# Mutations in a nanobody against a bacterial cupin domain

The starting design was a 119-residue nanobody (VHH), placed against a bacterial cupin type-1 domain-containing protein.

Target sequence: MNQPLKISLNSQNSFKLKDLTMKLSESEAFFDGNTEVHFHFSDLYMVISGKATVIIGNKFTGGVEIEDGEIRNCKIENPVKYEIKKGDLLLIPAGFAHKVKTGRFKFMQFVIKIPYGEVI

Starting nanobody: QVQLVESGGGLVQAGGSLRLSCGASGTTVSFNYMGWYRQASGKQRELVASIFRRISENYADSVKGRFTISRDNAKNTVYLQMNSLKPEDTAVYYCKALELRLGRSSTYWGQGTQVTVSS

Co-folded model of the target and the binder:
Amino acid sequence: MNQPLKISLNSQNSFKLKDLTMKLSESEAFFDGNTEVHFHFSDLYMVISGKATVIIGNKFTGGVEIEDGEIRNCKIENPVKYEIKKGDLLLIPAGFAHKVKTGRFKFMQFVIKIPYGEVI
Amino acid sequence: QVQLVESGGGLVQAGGSLRLSCGASGTTVSFNYMGWYRQASGKQRELVASIFRRISENYADSVKGRFTISRDNAKNTVYLQMNSLKPEDTAVYYCKALELRLGRSSTYWGQGTQVTVSS
């Protein structure tokens, strides 16, 4: 029997809801994040407050695989910038290199990690 | 059971070429990700080249311009064309594949093939 579930978000928790991992992500002003690639899931960003620039490319060079399917510190080839702010959603497909940069204000977003496969 | 088998390794002189192949058995499903990794003696395994679906290829800086990854989905096979080989390319080369399914993912590794590049 399923029951109602209330989750109060903070920066110290993540939740799994069946196959989804969800977390709150907070970034300080003038944050310049490391480049990341995830092969096992897509990232869905939902901006709660502030704004950020997300730099994305489907091609990358170098980097270190810190665990299965997780690349860090690669160089993004032909990057595209996405400005996101409160009310925006950004889907970053598995295999895309991306990084987050903030300006003068703190930035907060909800991140959903969506594992997927295709079943026909 | 899915199995990955590498072939095409061997001894080659510097400046030479080799073509590695990695065939998958136990499935006819195309993998979302296939990649080549290498491990030189005393070092950690590193990503050499990867191909994601049919839309992107990635290369380590040290091999860009010399190595080419490709795949043949009909044969469920991934290739690594290695040109202008250097002694620094000497390593055991491993094939890796990721299978993404709704609600889970699986990682498969080959057993590796030795590539030795002599001066």
């Amino acid at each position: 029997m399923n029951q109602p579930l209330k989750i109060s978000l903070n920066s110290q928790n993540s939740f799994k809801l069946k196959d989804l991992t969800m977390k709150l992500s907070e970034s300080e002003a003038f944050f310049d994040g490391n480049t990341e690639v995830h092969f096992h899931f897509s990232d869905l960003y939902m901006v709660i407050s502030g704004k950020a620039t997300v730099i994305i490319g489907n091609k990358f060079t170098g980097g270190v695989e810190i665990e299965d399917g997780e690349i860090r510190n690669c160089k993004i080839e032909n990057p595209v910038k996405y400005e996101i702010k409160k009310g925006d959603l950004l889907l970053i497909p598995a295999g895309f290199a991306h990084k987050v940069k903030t300006g003068r204000f703190k930035f907060m977003q909800f991140v959903i990690k969506i594992p997927y496969g295709e079943v026909i | 059971q899915v199995q990955l088998v590498e072939s095409g390794g061997g001894l080659v002189q510097a400046g030479g070429s080799l073509r590695l192949s990695c065939g998958a058995s136990g499935t006819t499903v195309s993998f979302n990700y296939m990649g080549w990794y290498r491990q030189a003696s005393g070092k950690q395994r590193e990503l050499v080249a990867s191909i994601f679906r049919r839309i992107s290829e990635n290369y380590a800086d040290s091999v860009k311009g010399r190595f080419t990854i490709s795949r043949d989905n009909a044969k469920n096979t991934v290739y690594l064309q290695m040109n202008s080989l250097k002694p620094e390319d000497t390593a055991v080369y491993y094939c890796k594949a990721l299978e993404l399914r709704l609600g889970r993912s699986s990682t498969y590794w080959g057993q590796g093939t030795q590539v030795t590049v002599s001066s």

Residues are numbered sequentially along each chain, not by an antibody scheme. All structures and binding outcomes were computed, and none was measured.

The binder's Tyr33 (CDR1), Phe52 (CDR2) and Leu98 (CDR3) gathered around target Phe39. CDR2 also ran beside the target segment from Asn58 to Gly62, while CDR3 reached target His40 and Tyr116. Binder Arg53, Lys64 and Lys96 formed salt bridges with acidic target residues.

## 1. Arg101Gly

Binder Arg101, in CDR3, only grazed target Tyr116 and Gly117. Its replacement was predicted to be tolerated, and the starting design was kept. Glycine still brushed Tyr116, suggesting that the long, charged side chain had contributed little.

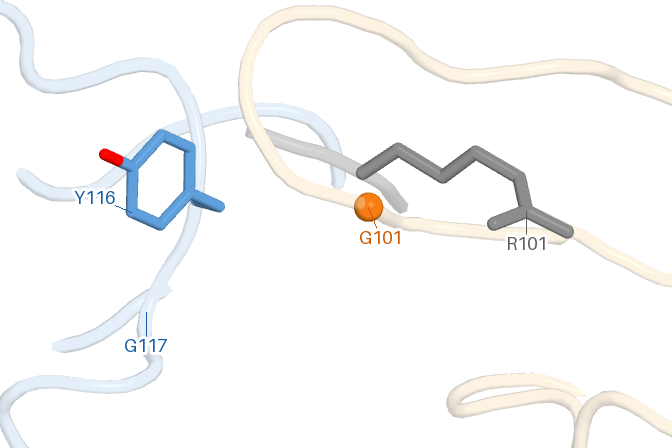
Arg101Gly beside target Tyr116 and Gly117, with the old side chain in gray, the new one in orange and target residues in blue. In every panel, a dashed line is a polar contact in that particular model; the text follows the consensus of the predictions, so the two can differ.

## 2. Phe52Tyr

Binder Phe52 packed against target Phe39, Ala94 and Gly95. Adding a hydroxyl left the modelled interaction about the same, and the mutation was not retained. Tyrosine lay against Phe39 and Ala94, though not Gly95, and binder Ile55 met target Asn58. The shared aromatic ring probably did the work.

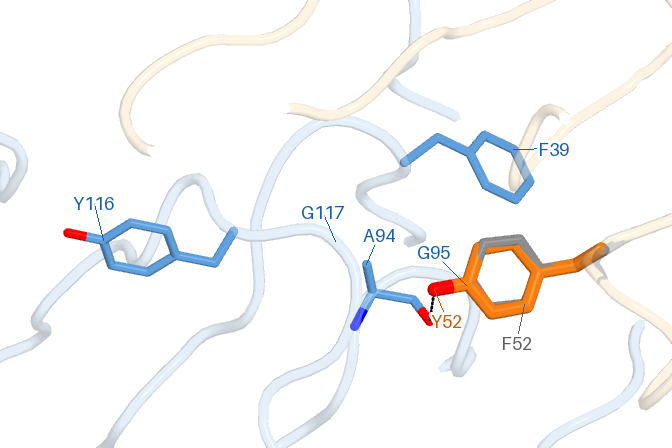
Phe52Tyr with target Phe39, Ala94, Gly95, Tyr116 and Gly117.

## 3. Tyr33Asn

Binder Tyr33 rested on target Phe39. The mutant showed no predicted gain or loss and was set aside. The smaller asparagine still reached Phe39, and binder Lys64 added packing on target Thr61. An aromatic ring appeared dispensable at position 33.

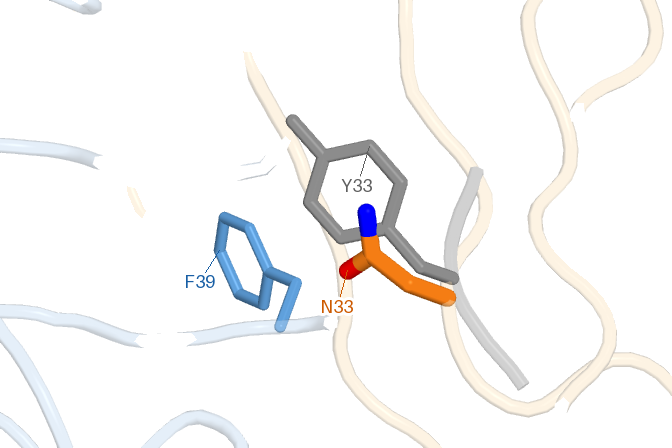
Tyr33Asn next to target Phe39.

## 4. Tyr33His + Asn58Met + Arg101Tyr + Leu102Gln

Binder Tyr33 and Asn58 packed on target Phe39 and Phe60, respectively, while Arg101 and Leu102 skimmed target Tyr116 and Gly117. The combination was predicted to be damaging and was discarded. The nanobody could not be placed reliably, so there were no new contacts to interpret, and no single mutation could be blamed.

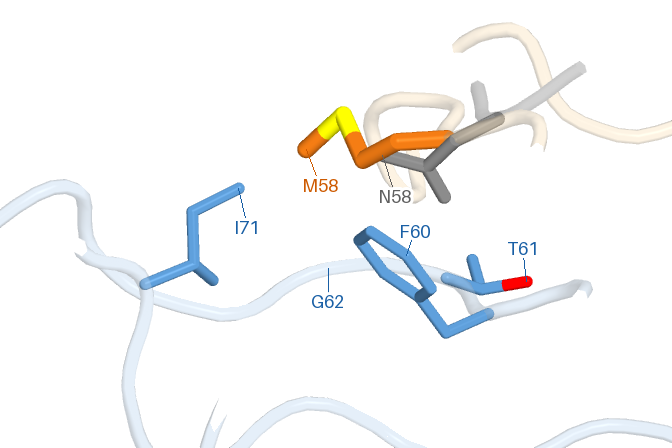
Asn58Met with target Phe60, Thr61, Gly62 and Ile71.

## 5. Gly103Arg

Binder Gly103, in CDR3, lay just within reach of target Asp19. Arginine was predicted to be tolerated, but did not displace the starting design. It formed a salt bridge with Asp19, and binder Arg53 and Ile55 gained packing on target Tyr116 and Phe96, while binder Ser105 lost packing on target His40. An exposed ion pair may be worth little once the cost of shedding water is paid.

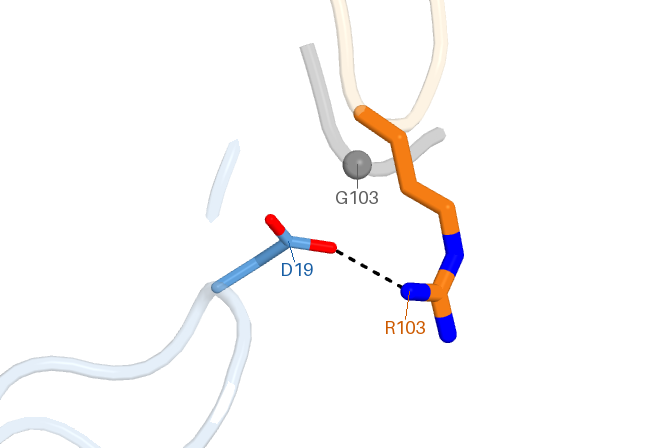
Gly103Arg beside target Asp19.

## 6. Arg101Ser

This mutation again removed the binder arginine that grazed target Tyr116 and Gly117. The modelled interaction was essentially unchanged, and arginine stayed. Serine made only glancing contact with target Pro115 and Tyr116, supporting the view that position 101 was peripheral.

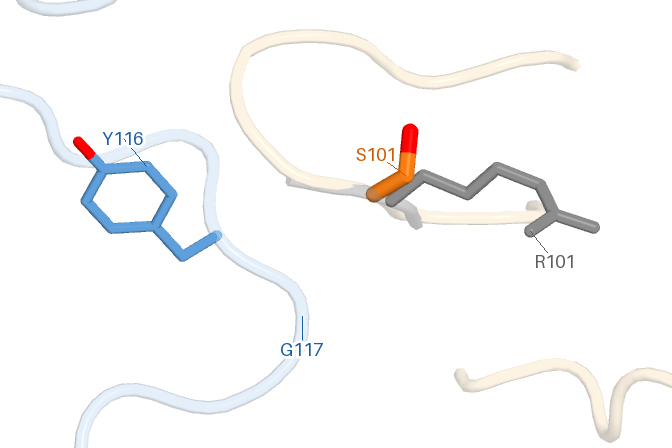
Arg101Ser near target Tyr116 and Gly117.

## 7. Tyr33Met

Methionine replaced the binder tyrosine lying against target Phe39. It was predicted to be advantageous, and the mutant became the best design so far. Met33 packed on the same residue, so the contacts alone did not explain the gain. A flexible, nonpolar chain may fit the phenyl ring better than either rigid tyrosine or short, polar asparagine.

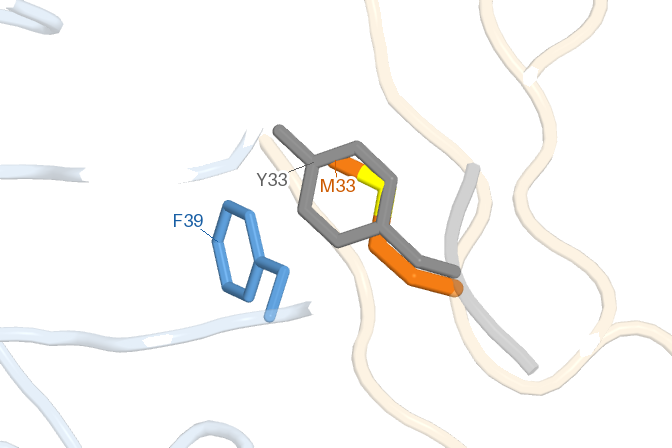
Tyr33Met against target Phe39.

## 8. Ser50Pro

Binder Ser50, at the start of CDR2, lightly touched target Phe39 and Phe60. Proline brought a large predicted loss and was rejected. No dependable binding geometry emerged. Proline lacks a backbone NH and restricts the chain, so it may have distorted the strand supporting CDR2.

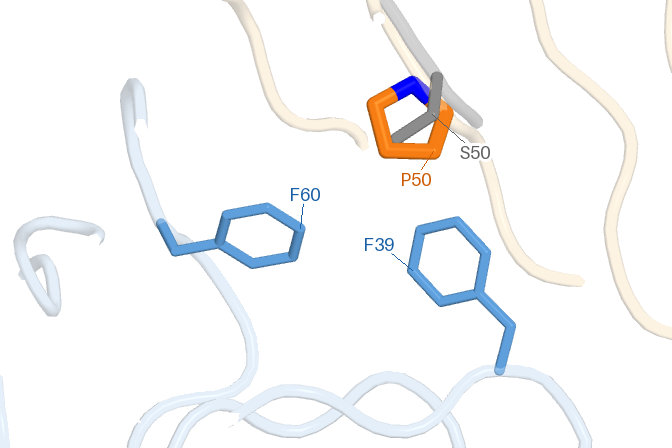
Ser50Pro with target Phe39 and Phe60.

## 9. Tyr59Leu

Binder Tyr59, in CDR2, made a backbone-to-backbone hydrogen bond with target Gly62. The modelled interaction became weaker, and tyrosine was kept. Leucine preserved that bond, but binder Leu47 and Asn58 lost packing and a hydrogen bond, respectively, with target Phe60. Binder Ile55 and Ser56 shifted toward target Phe96 and Gly95. The tyrosine ring may have helped hold CDR2 in position.

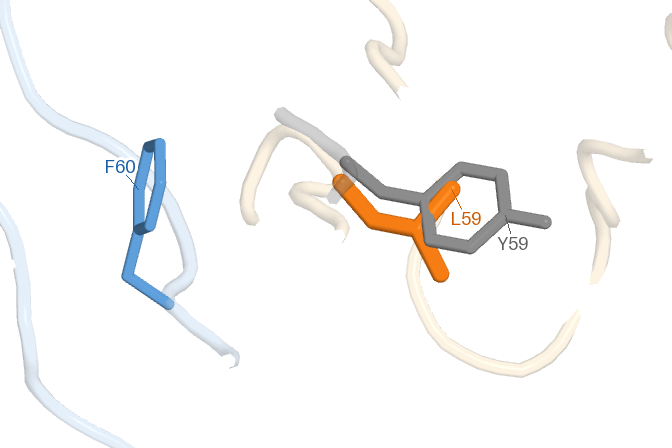
Tyr59Leu near target Phe60.

## 10. Lys96Tyr

Binder Lys96, at the base of CDR3, formed salt bridges with target Glu65 and Asp68. Tyrosine was predicted to be severely damaging and was not adopted. The model no longer settled on a credible complex. The likely cause was the loss of a positive charge facing an acidic patch, perhaps compounded by the bulky ring.

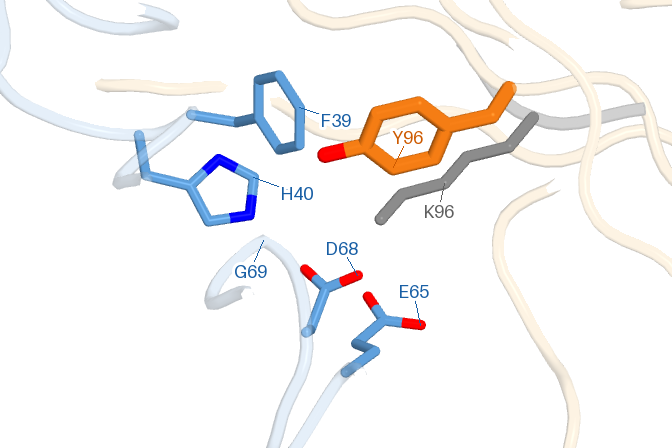
Lys96Tyr with target Phe39, His40, Glu65, Asp68 and Gly69.

## 11. Phe52Tyr

This mutation was repeated with Met33 present, where binder Phe52 still covered target Phe39, Ala94 and Gly95. It was again predicted to be tolerated and was not carried forward. Tyrosine kept the same partners. Binder Ile55 and Ser56 gained contacts around target Asn58, Gly95 and Phe96, while binder Leu47 and Asn58 lost some with target Phe60. The hydroxyl seemed to offer no net benefit.

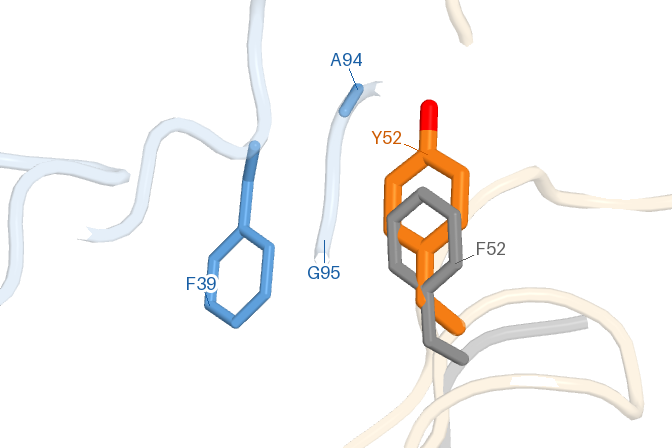
Phe52Tyr against target Phe39, Ala94 and Gly95.

## 12. Asn58Gly

Binder Asn58, in CDR2, packed on target Phe60 and hydrogen-bonded to its backbone. Removing the side chain produced a large predicted gain, giving a new best design so far.

Glycine itself hardly touched Phe60. However, binder Ser50 now packed on target Phe39, and binder Ile55 gained packing on target Phe96 and a backbone hydrogen bond to target Asn58. Binder Ser56 lost its bond to that asparagine, and Thr107 its packing on target Asp68. The old side chain may have acted as a spacer that kept CDR2 from seating closely.

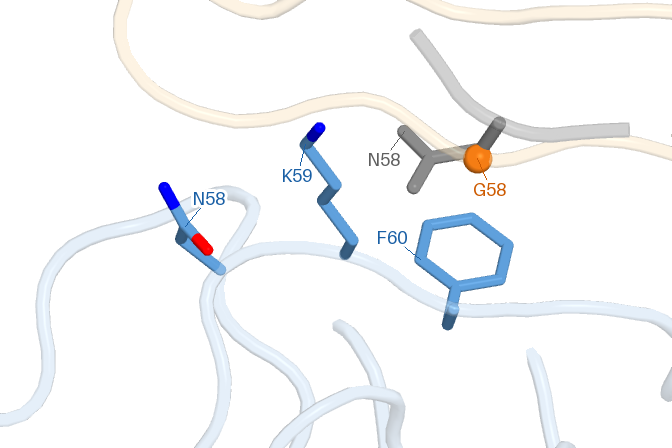
Binder Asn58Gly beside target Asn58, Lys59 and Phe60.

## 13. Ser56Ala + Arg101Gly + Leu102Ile + Arg104Gly

Binder Ser56 packed on target Asn58 and Phe96 and hydrogen-bonded to the backbone of target Gly95. In CDR3, Arg101 had no stable partner, Leu102 grazed target Asp19 and Tyr116, and Arg104 grazed target Pro115. The modelled interaction grew stronger, and all four mutations were carried forward.

Ala56 kept the packing without the hydrogen bond, and the new CDR3 residues made only light contact. Binder Arg53 lost packing on target Glu118, and Lys96 its salt bridge to target Glu65. Binder Lys64 lost its hydrogen bond to target Thr61 and approached the like-charged target Lys75. These contacts did not account for the gain, which could not be assigned to any one mutation.

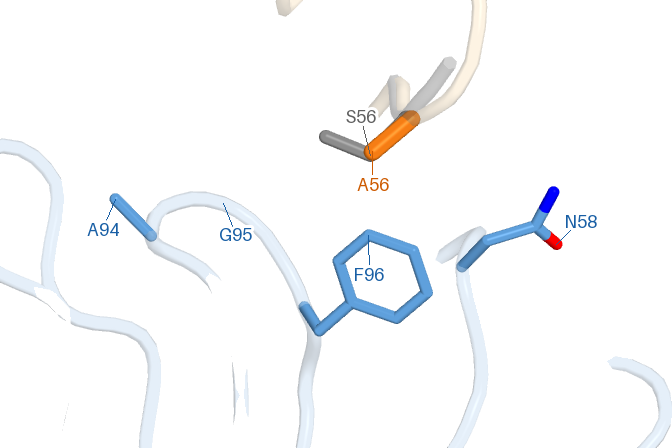
Ser56Ala with target Asn58, Ala94, Gly95 and Phe96.

## 14. Ser50Leu + Lys96Asn + Leu98His + Ser105Tyr

Binder Ser50 packed on target Phe39, and Leu98 on target Phe39 and His40. Binder Lys96 paired with target Asp68, and Ser105 hydrogen-bonded to His40. The result was a predicted loss, and the mutant was dropped.

Leu50 still met Phe39, and Tyr105 packed on His40 and Asp68 and hydrogen-bonded to the latter. Asn96, however, had no lasting partner, and His98 reached only His40. Binder Tyr37 and Leu47 also lost packing on target Glu65 and Phe60. Losing the lysine's charge was a plausible contributor, as with Lys96Tyr, but was not isolated here.

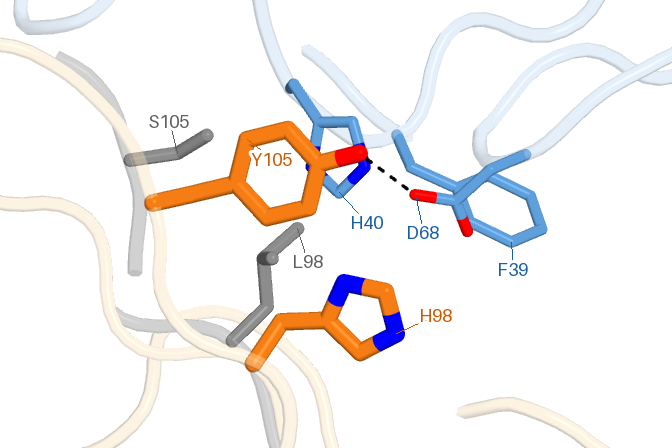
Leu98His and Ser105Tyr with target Phe39, His40 and Asp68.

## 15. Phe52Asp + Gly101Tyr + Ile102Arg + Gly103Asp

Binder Phe52 covered target Phe39, Ala94 and Gly95, while the three CDR3 residues loosely bordered target Asp19, Pro115 and Tyr116. This set was predicted to be damaging and was not kept.

Asp52 merely brushed Ala94, Tyr101 and Asp103 stayed marginal, and Arg102 packed on Tyr116. Binder Arg54 and Lys96 gained salt bridges with target Glu118 and Glu65. Exchanging an aromatic ring for a carboxylate on a nonpolar patch was the likeliest cost, although the other mutations may have contributed.

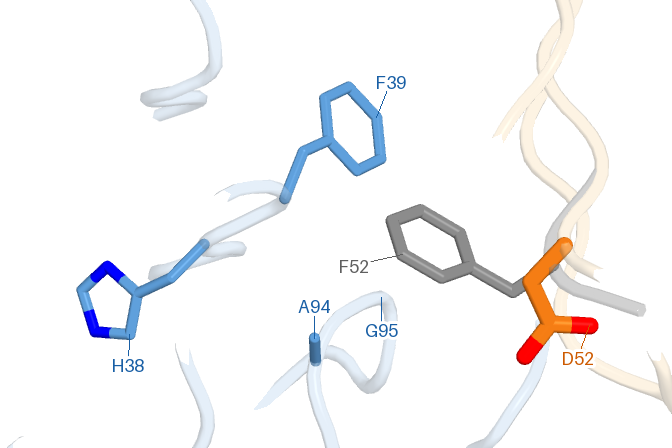
Phe52Asp with target His38, Phe39, Ala94 and Gly95.

## 16. Gly103Arg

Arginine was retested in the altered CDR3, where binder Gly103 still lightly touched target Asp19. The predicted effect was neutral, and glycine remained. This time Arg103 lay near the like-charged target Lys18 instead of pairing with Asp19, while binder Lys96 regained its bridge to target Glu65. With both charges nearby, this edge seemed to offer arginine no consistent advantage.

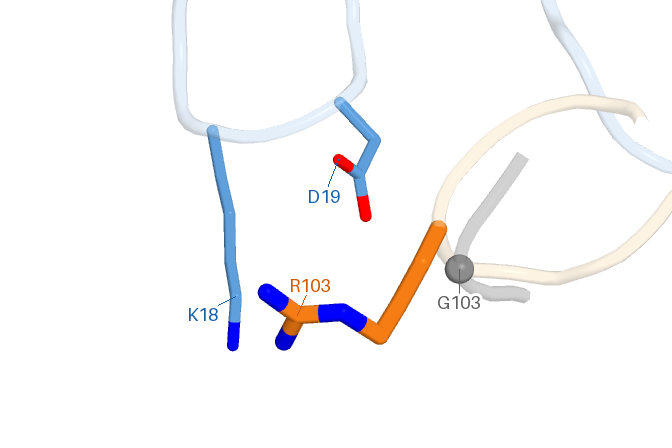
Gly103Arg near target Lys18 and Asp19.

## 17. Ile55Gly

Binder Ile55, in CDR2, packed on target Phe96 and made a backbone hydrogen bond to target Asn58. The modelled interaction strengthened, making this mutant the best design so far. Gly55 kept only faint contact with Asn58, but binder Ala56 gained packing on target Gly95. Glycine may have eased the CDR2 turn, letting its neighbor settle against the target.

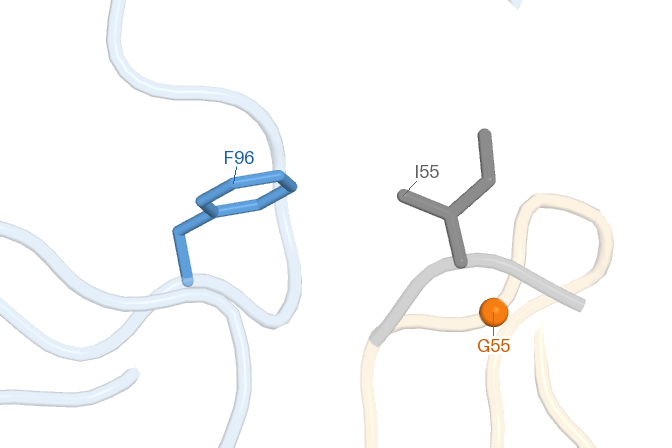
Ile55Gly beside target Phe96.

## 18. Gly58Arg

Binder Gly58 sat in slight contact with target Phe60. Arginine caused a large predicted loss, and glycine was retained. No trustworthy complex was obtained. Crowding was the probable reason, consistent with glycine outperforming asparagine and with the predicted loss for the mutant containing Met58.

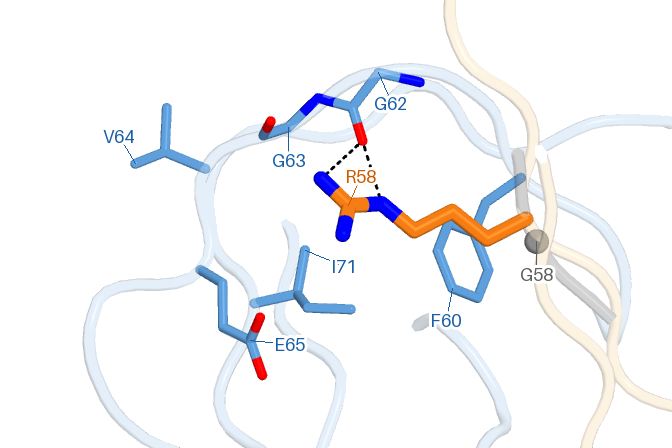
Gly58Arg with target Phe60, Gly62, Gly63, Val64, Glu65 and Ile71.

## The final design

The best design overall was mutant 17, which carried Tyr33Met + Ile55Gly + Ser56Ala + Asn58Gly + Arg101Gly + Leu102Ile + Arg104Gly. Its interface was modelled with confidence and predicted to be far stronger than the starting one.

Final nanobody: QVQLVESGGGLVQAGGSLRLSCGASGTTVSFNMMGWYRQASGKQRELVASIFRRGAEGYADSVKGRFTISRDNAKNTVYLQMNSLKPEDTAVYYCKALELGIGGSSTYWGQGTQVTVSS

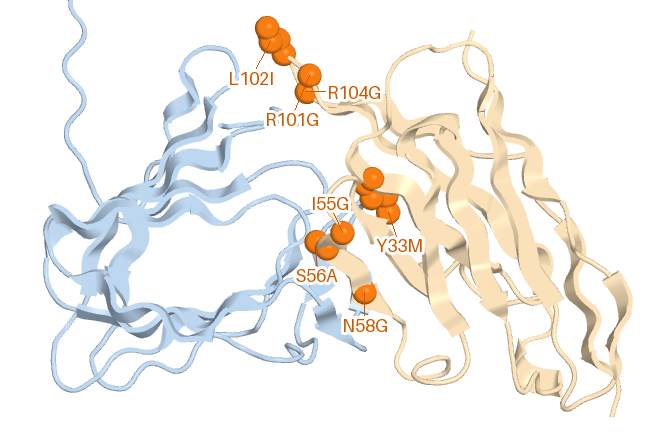
The whole final complex, with the target in pale blue, the binder in pale orange and side chains that differ from the start as orange spheres.

## What the predictions favor for this target

The predictions favored a largely nonpolar cover for target Phe39, supplied by binder Met33, Leu47, Ser50, Phe52 and Leu98. Methionine did best at position 33, and either phenylalanine or tyrosine suited position 52.

They also favored a close-fitting CDR2, with glycine at positions 55 and 58 and tyrosine at 59. In the final model, binder Glu57 and Tyr59 paired their backbone with that of target Asn58, Phe60 and Gly62, and Ala56 lay on target Gly95 and Phe96.

Positive residues faced the acidic sites: binder Lys96 at target Asp68, Lys64 at Glu77, and Arg53 and Arg54 at Glu118. Of these, only Lys96 was mutated, and both mutants lacking it fared worse. Binder Leu100 and Ser105 engaged target His40, while positions 101 and 103 were peripheral and gained nothing evident from arginine.

The changes to avoid were bulk at position 58, proline at 50, leucine at 59, loss of the charge at 96 and, less certainly, an acidic residue at 52. Close fit appeared to matter more than added side-chain contacts.